Designing a nanobody against a RelE/ParE family toxin

How does a binder grip a surface that is both positively charged and partly greasy? This site, on a type II toxin-antitoxin system RelE/ParE family toxin from Actinomycetes, sets helical lysines and arginines beside nonpolar side chains and a loop near the chain's end. Charged groups give up water when covered, and a binder has to repay that cost. Every structure and binding outcome here is a computer prediction, with nothing measured at the bench.

The target: MAWDVQMTKEVRKWLRQLSPGDLRRAERRLDQLATNGPELSMPHARQLDKNLYELRFTASNVEQRVTYTFEPERRVITLTQFRKQRQRETRHVQRAREVARDWHRQRAHFEQRGGKDPLDDTTRWRPKP

The starting nanobody: EVQLVESGGGLVQPGGSLRLSCTTSTSDFSFYDMGWYRQAPGKQRELVASIDTDGDTDYADSMKGRFTISRDNARNTVFLEMNNLTTEDTAVYYCNAFWIIPEKGIHLYWGQGTQVTVSS

This is the structural model for those sequences.
Amino acid sequence: MAWDVQMTKEVRKWLRQLSPGDLRRAERRLDQLATNGPELSMPHARQLDKNLYELRFTASNVEQRVTYTFEPERRVITLTQFRKQRQRETRHVQRAREVARDWHRQRAHFEQRGGKDPLDDTTRWRPKP
Amino acid sequence: EVQLVESGGGLVQPGGSLRLSCTTSTSDFSFYDMGWYRQAPGKQRELVASIDTDGDTDYADSMKGRFTISRDNARNTVFLEMNNLTTEDTAVYYCNAFWIIPEKGIHLYWGQGTQVTVSS
């Protein structure tokens, strides 16, 4: 059973800038995430913090990272994208933590009180059958 | 298949203005993120501006305040207003349309481009 992968506007924006070849590479990695969920590991994924992970691949000859977090009901939320840069890696990881915290807070608020569901602003990814 | 037709390019003096249009052949226009990219000779294609289905825009830093993207969903058209042009803006400008369809993958279409030349 596939995982429900949801892409934020940041990740969608990054995808639409890719060359056709790089786009297919990103699609394959997203398919692996949808298929394997939490079982996806090095070299394709790494855990960064409690319930915070990075998807790893090369595009445009540069190492790319897409961070993600899990929710109940087999849902995976992609959060941020960055290029791996040694002197900026800590900043990118800290931003990913903050984005993840804000996501979970907004989801909990929606589930308790209604209003705007953050999932309304995401795009679902599913592998082709 | 979505067809994209750019228009509005041409020759303009430095400091001048142009307005580019990109009209699509699809009745599904409102589902597409739209964007303008450019490619100068010998350079890689780069983002100029994009506008998503909610109307949120993004601009490359070098276009700060000079370029404006907008969309008209009723006319299936995206626009790029370019002001205060310099010779560094000379390039072929491309429109694209992007939509992720669940279980069908990524649908990305490019126009053929329109030449913008900024020269005295």

Residues are numbered sequentially along each chain, not by an antibody scheme. Each variant is made from, and compared with, the working design, meaning the best so far.

1. What's the binding verdict on F98Y, in CDR3, where the phenylalanine lies against the target's R12, L15 and R16? Predicted binding is far weaker, and the model cannot place the variant with confidence. Tyrosine adds only a hydroxyl, so this spot may lack room or a hydrogen-bond partner for it. F98 stays.

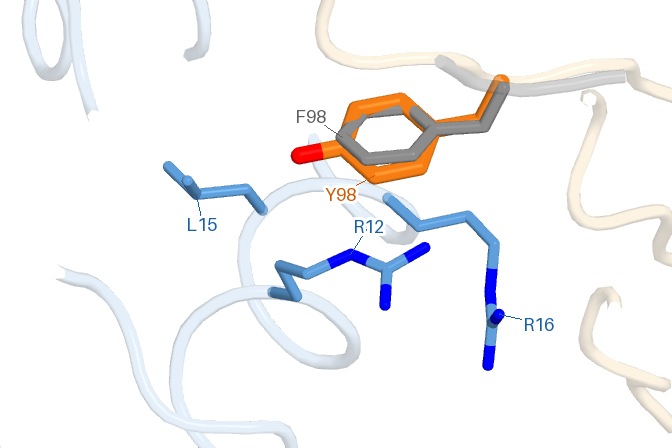
F98Y near the target's R12, L15 and R16, with the old side chain gray, the new one orange and target residues blue. The close-ups each come from a single predicted structure, whose polar contacts are dashed; the text goes by what most predictions agree on, which may be fewer bonds.

2. How does D54F affect affinity, given that this CDR2 aspartate forms a salt bridge with the target's K9 but also sits near its like-charged D121? Predicted affinity drops sharply, with no reliable pose. The attraction to K9 probably outweighs any repulsion from D121, and phenylalanine cannot supply it. D54 stays.

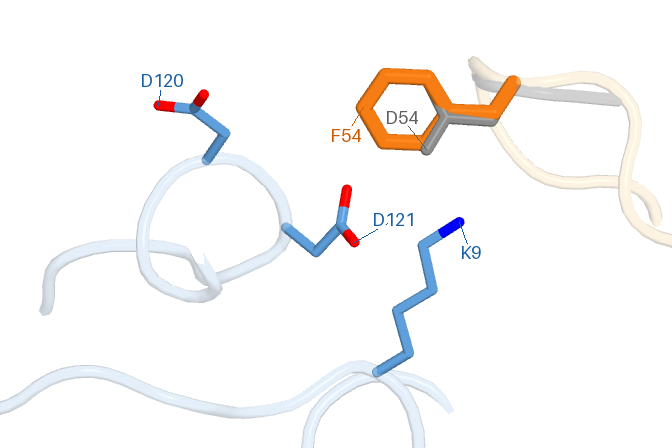
D54F, laid onto the earlier design's pose, with the target's K9, D120 and D121.

3. Suppose D33W replaces the CDR1 aspartate that pairs with the target's R12 and R16 and rests against R16. What happens to binding? It is expected to weaken greatly, and no trustworthy complex emerges. A bulky, neutral ring presumably serves two arginines poorly compared with a small carboxylate. D33 stays.

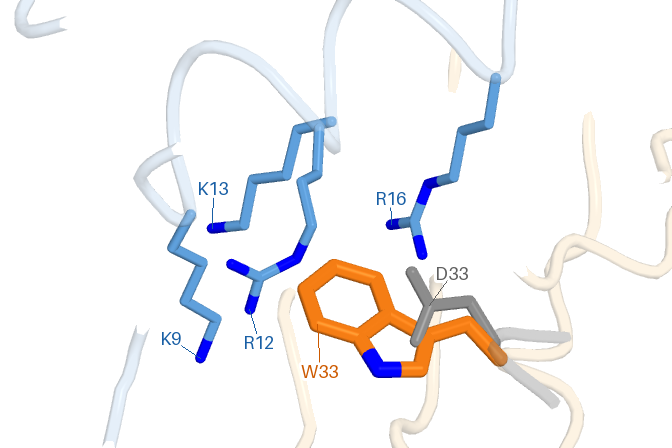
D33W with the target's K9, R12, K13 and R16.

4. What's the verdict on D56Y, at another CDR2 aspartate paired with the target's K9? Modelled binding is much weaker, and the binder's placement becomes uncertain. Although the binder's D52 and D54 also reach that lysine, the charge or small size of D56 seems to matter in its own right. It is kept.

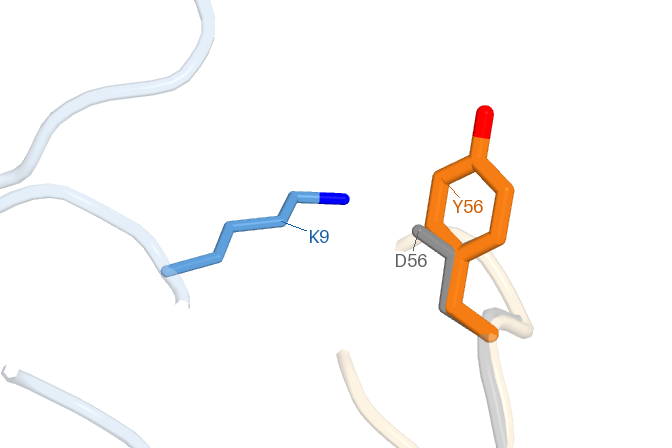
D56Y, laid onto the earlier design's pose, with the target's K9.

5. What does D52Y do to affinity, where the CDR2 aspartate makes salt bridges with the target's K9 and R12? Predicted affinity increases, and this becomes the working design. The tyrosine lies against the target's K9. The target's R16 also changes partners, leaving the binder's D33 for hydrogen bonds with its Y37 and N96. Ring packing along the lysine and this rearrangement may together make up for the lost salt bridges.

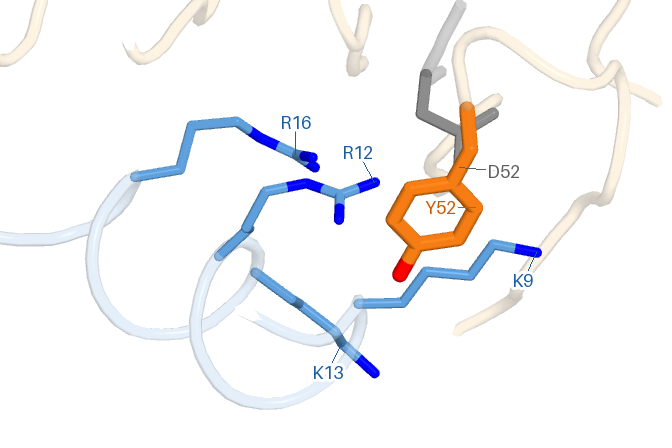
D52Y with the target's K9, R12, K13 and R16.

6. Suppose D33W is introduced now that the aspartate pairs only with the target's R12. How does binding respond? It is again predicted to weaken severely, with no dependable pose. Even without its bridge to the target's R16, the position appears to need a negative charge, a small side chain or both. D33 is retained.

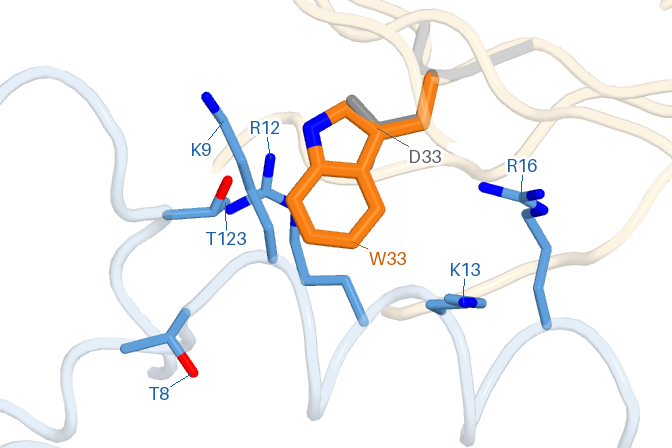
D33W, laid onto the earlier design's pose, with target residues including K9, R12, K13 and R16.

7. What's the verdict on K104G, at a CDR3 lysine that only grazes the target's K128? Predicted binding is stronger, and the substitution is carried forward. Glycine brushes the target's R126, P127 and K128. The binder's G105 takes over from its E103 in making a backbone hydrogen bond with the target's R126, and its I100 gains contact with R126 while losing R12. Glycine probably lets CDR3 bend more comfortably here, and shedding a positive charge may also help.

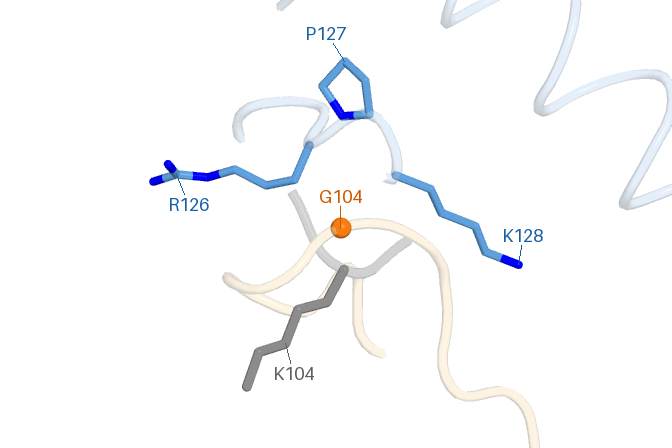
K104G with the target's R126, P127 and K128.

8. How do G35Y and I100L together affect affinity? In CDR1, G35 just reaches the target's R16, while in CDR3, I100 nestles against its M7, T123, W125 and R126. Computed affinity falls steeply, and the complex cannot be modelled with confidence. Tyrosine could crowd the arginine, or leucine's different branching could spoil the fit, but the two effects cannot be separated. Neither substitution is kept.

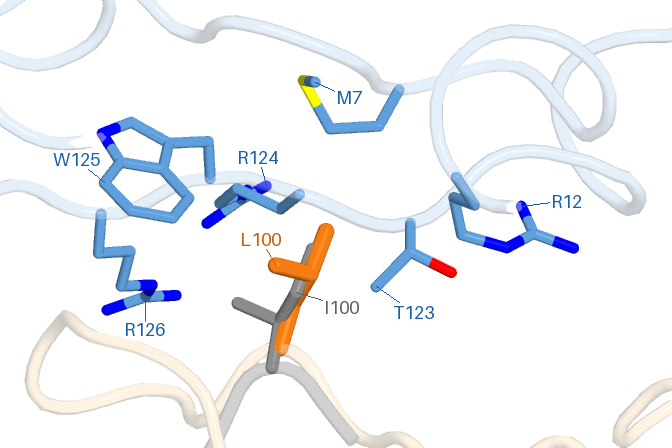
I100L with the target's M7, R12, T123, R124, W125 and R126.

9. Suppose I101V shortens a CDR3 isoleucine that has only glancing contact with the target's R126. What happens to binding? The prediction shows little change. Valine makes the same faint contact, so the missing methyl group probably does little at the interface. The working design keeps I101.

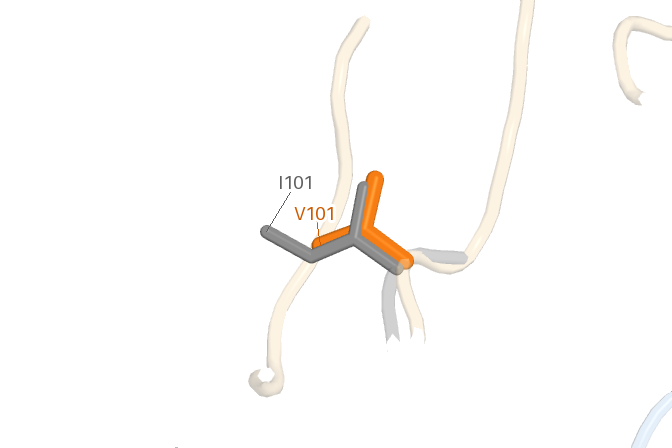
I101V, with no target residue close enough to draw.

10. What's the verdict on D58L, at a CDR2 aspartate that forms a salt bridge with the target's K13? There is no real change in predicted binding. Leucine settles against the target's Q17, and the binder's Y52 shifts from the target's K9 to K13, among other adjustments. New packing may roughly offset the lost charge pair. D58 remains.

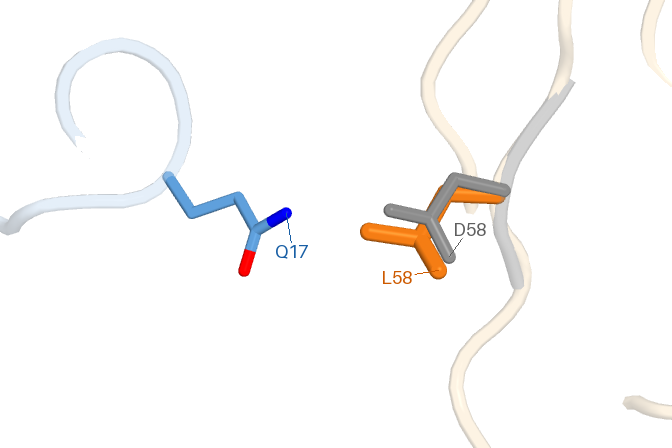
D58L with the target's Q17, the old binder laid onto the new pose.

11. What do Y52D and H107L together do to affinity? Y52 in CDR2 rests on the target's K9, while H107 in CDR3 has no lasting contact with the target. Predicted affinity increases, and both substitutions enter the working design. D52 regains its salt bridge with K9, the binder's D33 pairs with the target's R16 again, and its T53 hydrogen-bonds to the target's R12. L107 has no lasting contact either, so any effect it has is probably indirect. Neither substitution can be credited alone, particularly as tyrosine outperformed aspartate at position 52 earlier.

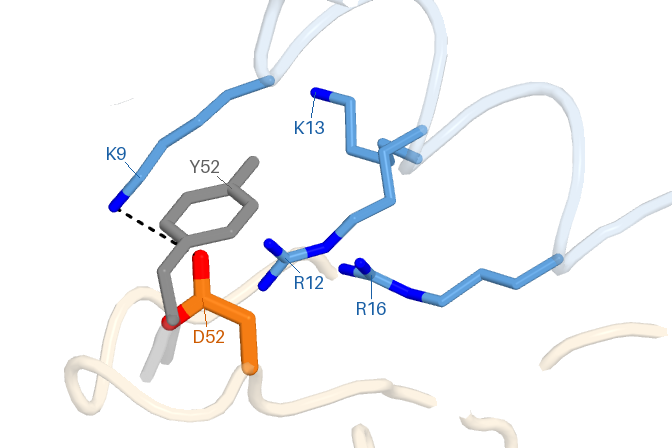
Y52D with the target's K9, R12, K13 and R16.

12. Suppose I101V is made in this working design, where the isoleucine has no steady contact with the target. Does binding change? Hardly at all, the model predicts. Valine also stays clear of the target, consistent with a side chain that contributes little to the interface. I101 stays.

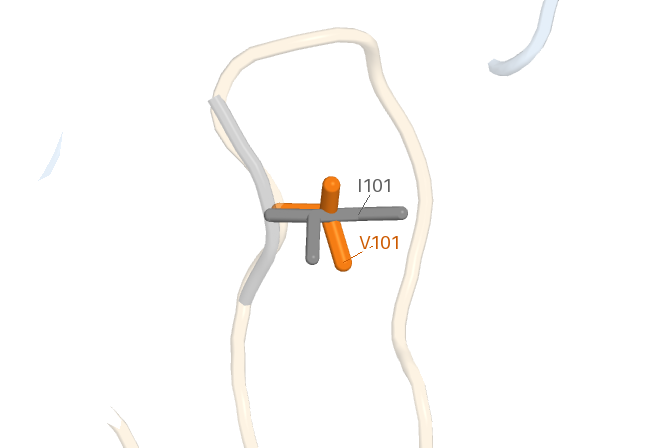
I101V, with no target residue near enough to be shown.

13. What's the verdict on G104A, where the CDR3 glycine skims the target's R126, P127 and K128? Predicted binding is far weaker. Alanine grazes only K128, the binder's E103 gains contacts with the target's R126, and its T53 loses the hydrogen bond to the target's R12. Such a large cost for one methyl group suggests that the loop needs a backbone shape, or a close approach, that glycine allows best. G104 is kept.

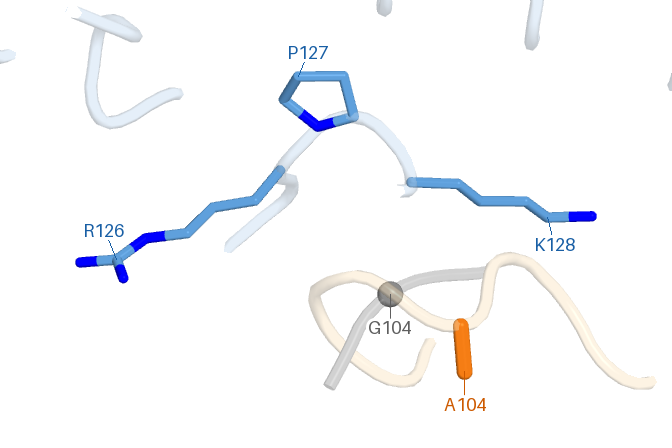
G104A with the target's R126, P127 and K128.

14. How do D54M and D58E, both in CDR2, affect affinity? D54 pairs with the target's K9, while D58 lies against and pairs with its K13 and hydrogen-bonds to its Q17. Modelled affinity decreases greatly. Methionine finds no stable contact, and glutamate holds K13 but not Q17. Salt bridges also vanish between the binder's D52 and the target's K9, and between its D33 and the target's R12. Losing D54 is a plausible cause, given D54F, but D58E may share the blame. Both aspartates stay.

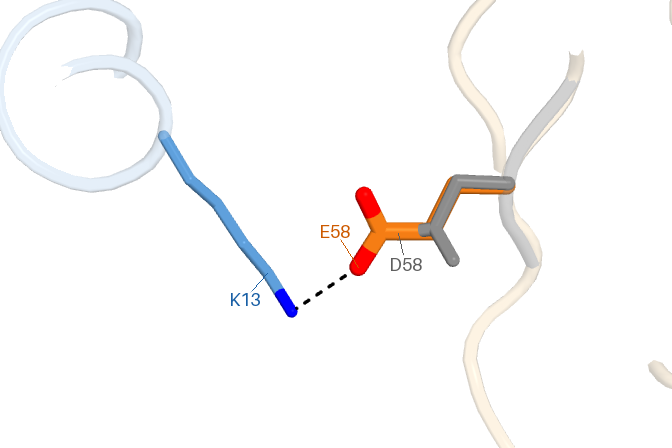
D58E with the target's K13, the old binder laid onto the new pose.

15. Suppose G104S puts a small polar side chain where glycine lightly touches the target's R126, P127 and K128. What happens to binding? It is expected to weaken greatly. Serine brushes only K128, although the binder's I106 gains a hydrogen bond, involving backbone, with the target's E27. The contacts do not explain the loss, but it fits the idea that any side chain hinders this turn. Glycine stays.

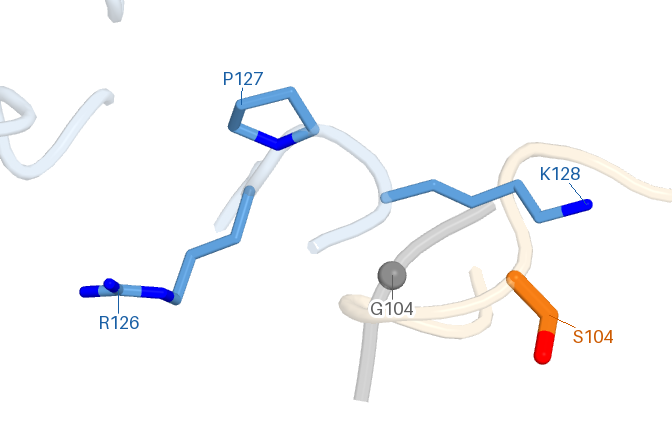
G104S with the target's R126, P127 and K128.

16. What's the verdict on G104Y, which brings a ring to that same glycine's place beside the target's R126, P127 and K128? Computed binding is much weaker. Tyrosine merely grazes R126 and K128. The binder gains contacts elsewhere, including its L108 with the target's L23, but its T53 lets go of the target's R12. The ring apparently earns too little packing to repay the loss of glycine's freedom, and it is not adopted.

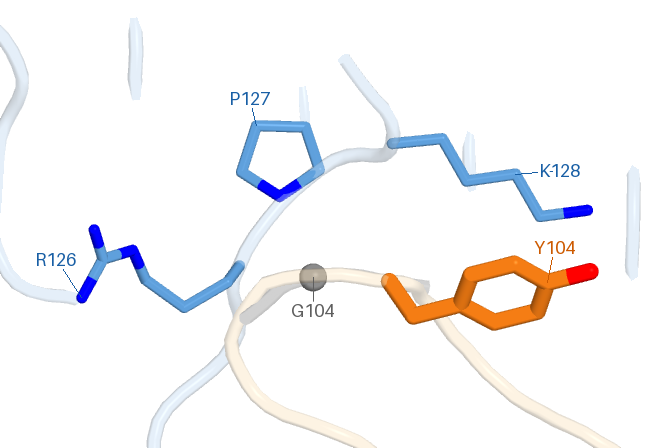
G104Y with the target's R126, P127 and K128.

17. What do F98Y and G104W together do to affinity? In CDR3, F98 sits against the target's L15 and R16, and G104 skims its R126, P127 and K128. Predicted affinity falls sharply, leaving no credible pose. F98Y was harmful alone, as were other replacements of G104, so either or both could be responsible. Neither is carried forward.

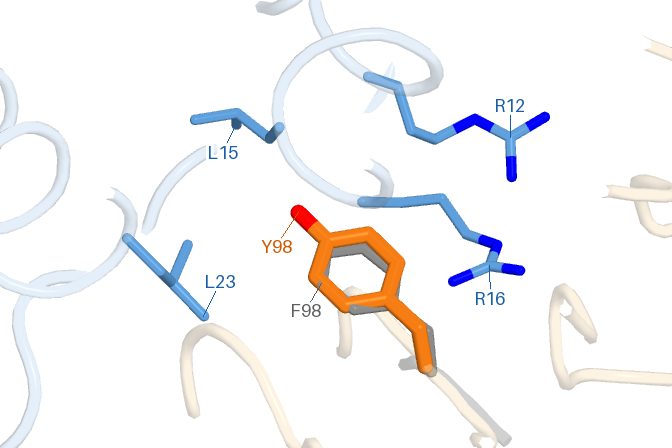
F98Y with the target's R12, L15, R16 and L23.

The best design overall is the one from variant 11. It differs from the start by K104G and H107L, with position 52 back to aspartate. Its predicted binding is far better than the starting nanobody's, and its interface is modelled with confidence.

Its sequence: EVQLVESGGGLVQPGGSLRLSCTTSTSDFSFYDMGWYRQAPGKQRELVASIDTDGDTDYADSMKGRFTISRDNARNTVFLEMNNLTTEDTAVYYCNAFWIIPEGGILLYWGQGTQVTVSS

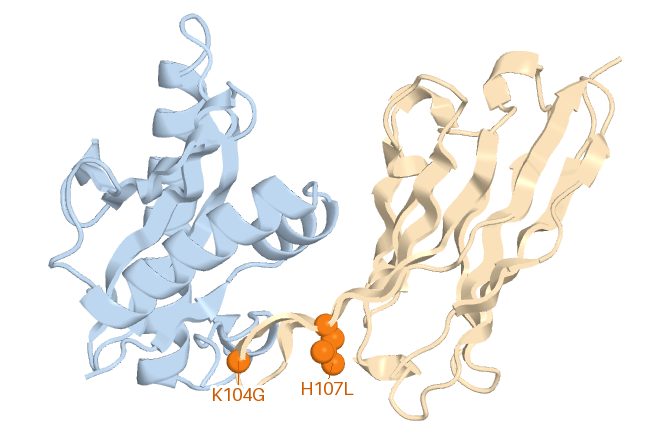
The final complex, with the target pale blue, the binder pale orange and the side chains that differ from the start as orange spheres.

What does this target want from a binder? The predictions favor small acidic side chains facing its basic helix: D33 for the target's R12 and R16, and D54 and D56 for its K9. The binder's D52 and D58 also make salt bridges, with K9 and K13 respectively, but are more negotiable, since tyrosine at 52 and leucine at 58 were each accommodated. The binder's Y37, S50 and T53 add hydrogen bonds to the two arginines.

In CDR3, the modelled interface rests on nonpolar side chains: F98 against the target's L15 and R16, I100 against its M7, R12, T123 and W125, and I106 against its L23, E27 and W125. Position 104 does best as glycine, while 101 accepts isoleucine or valine. L107 belongs to the best design, though its own contribution is unresolved. The predictions argue against aromatic rings at 33, 54 and 56, a hydroxyl on the ring at 98, and every side chain tried at 104.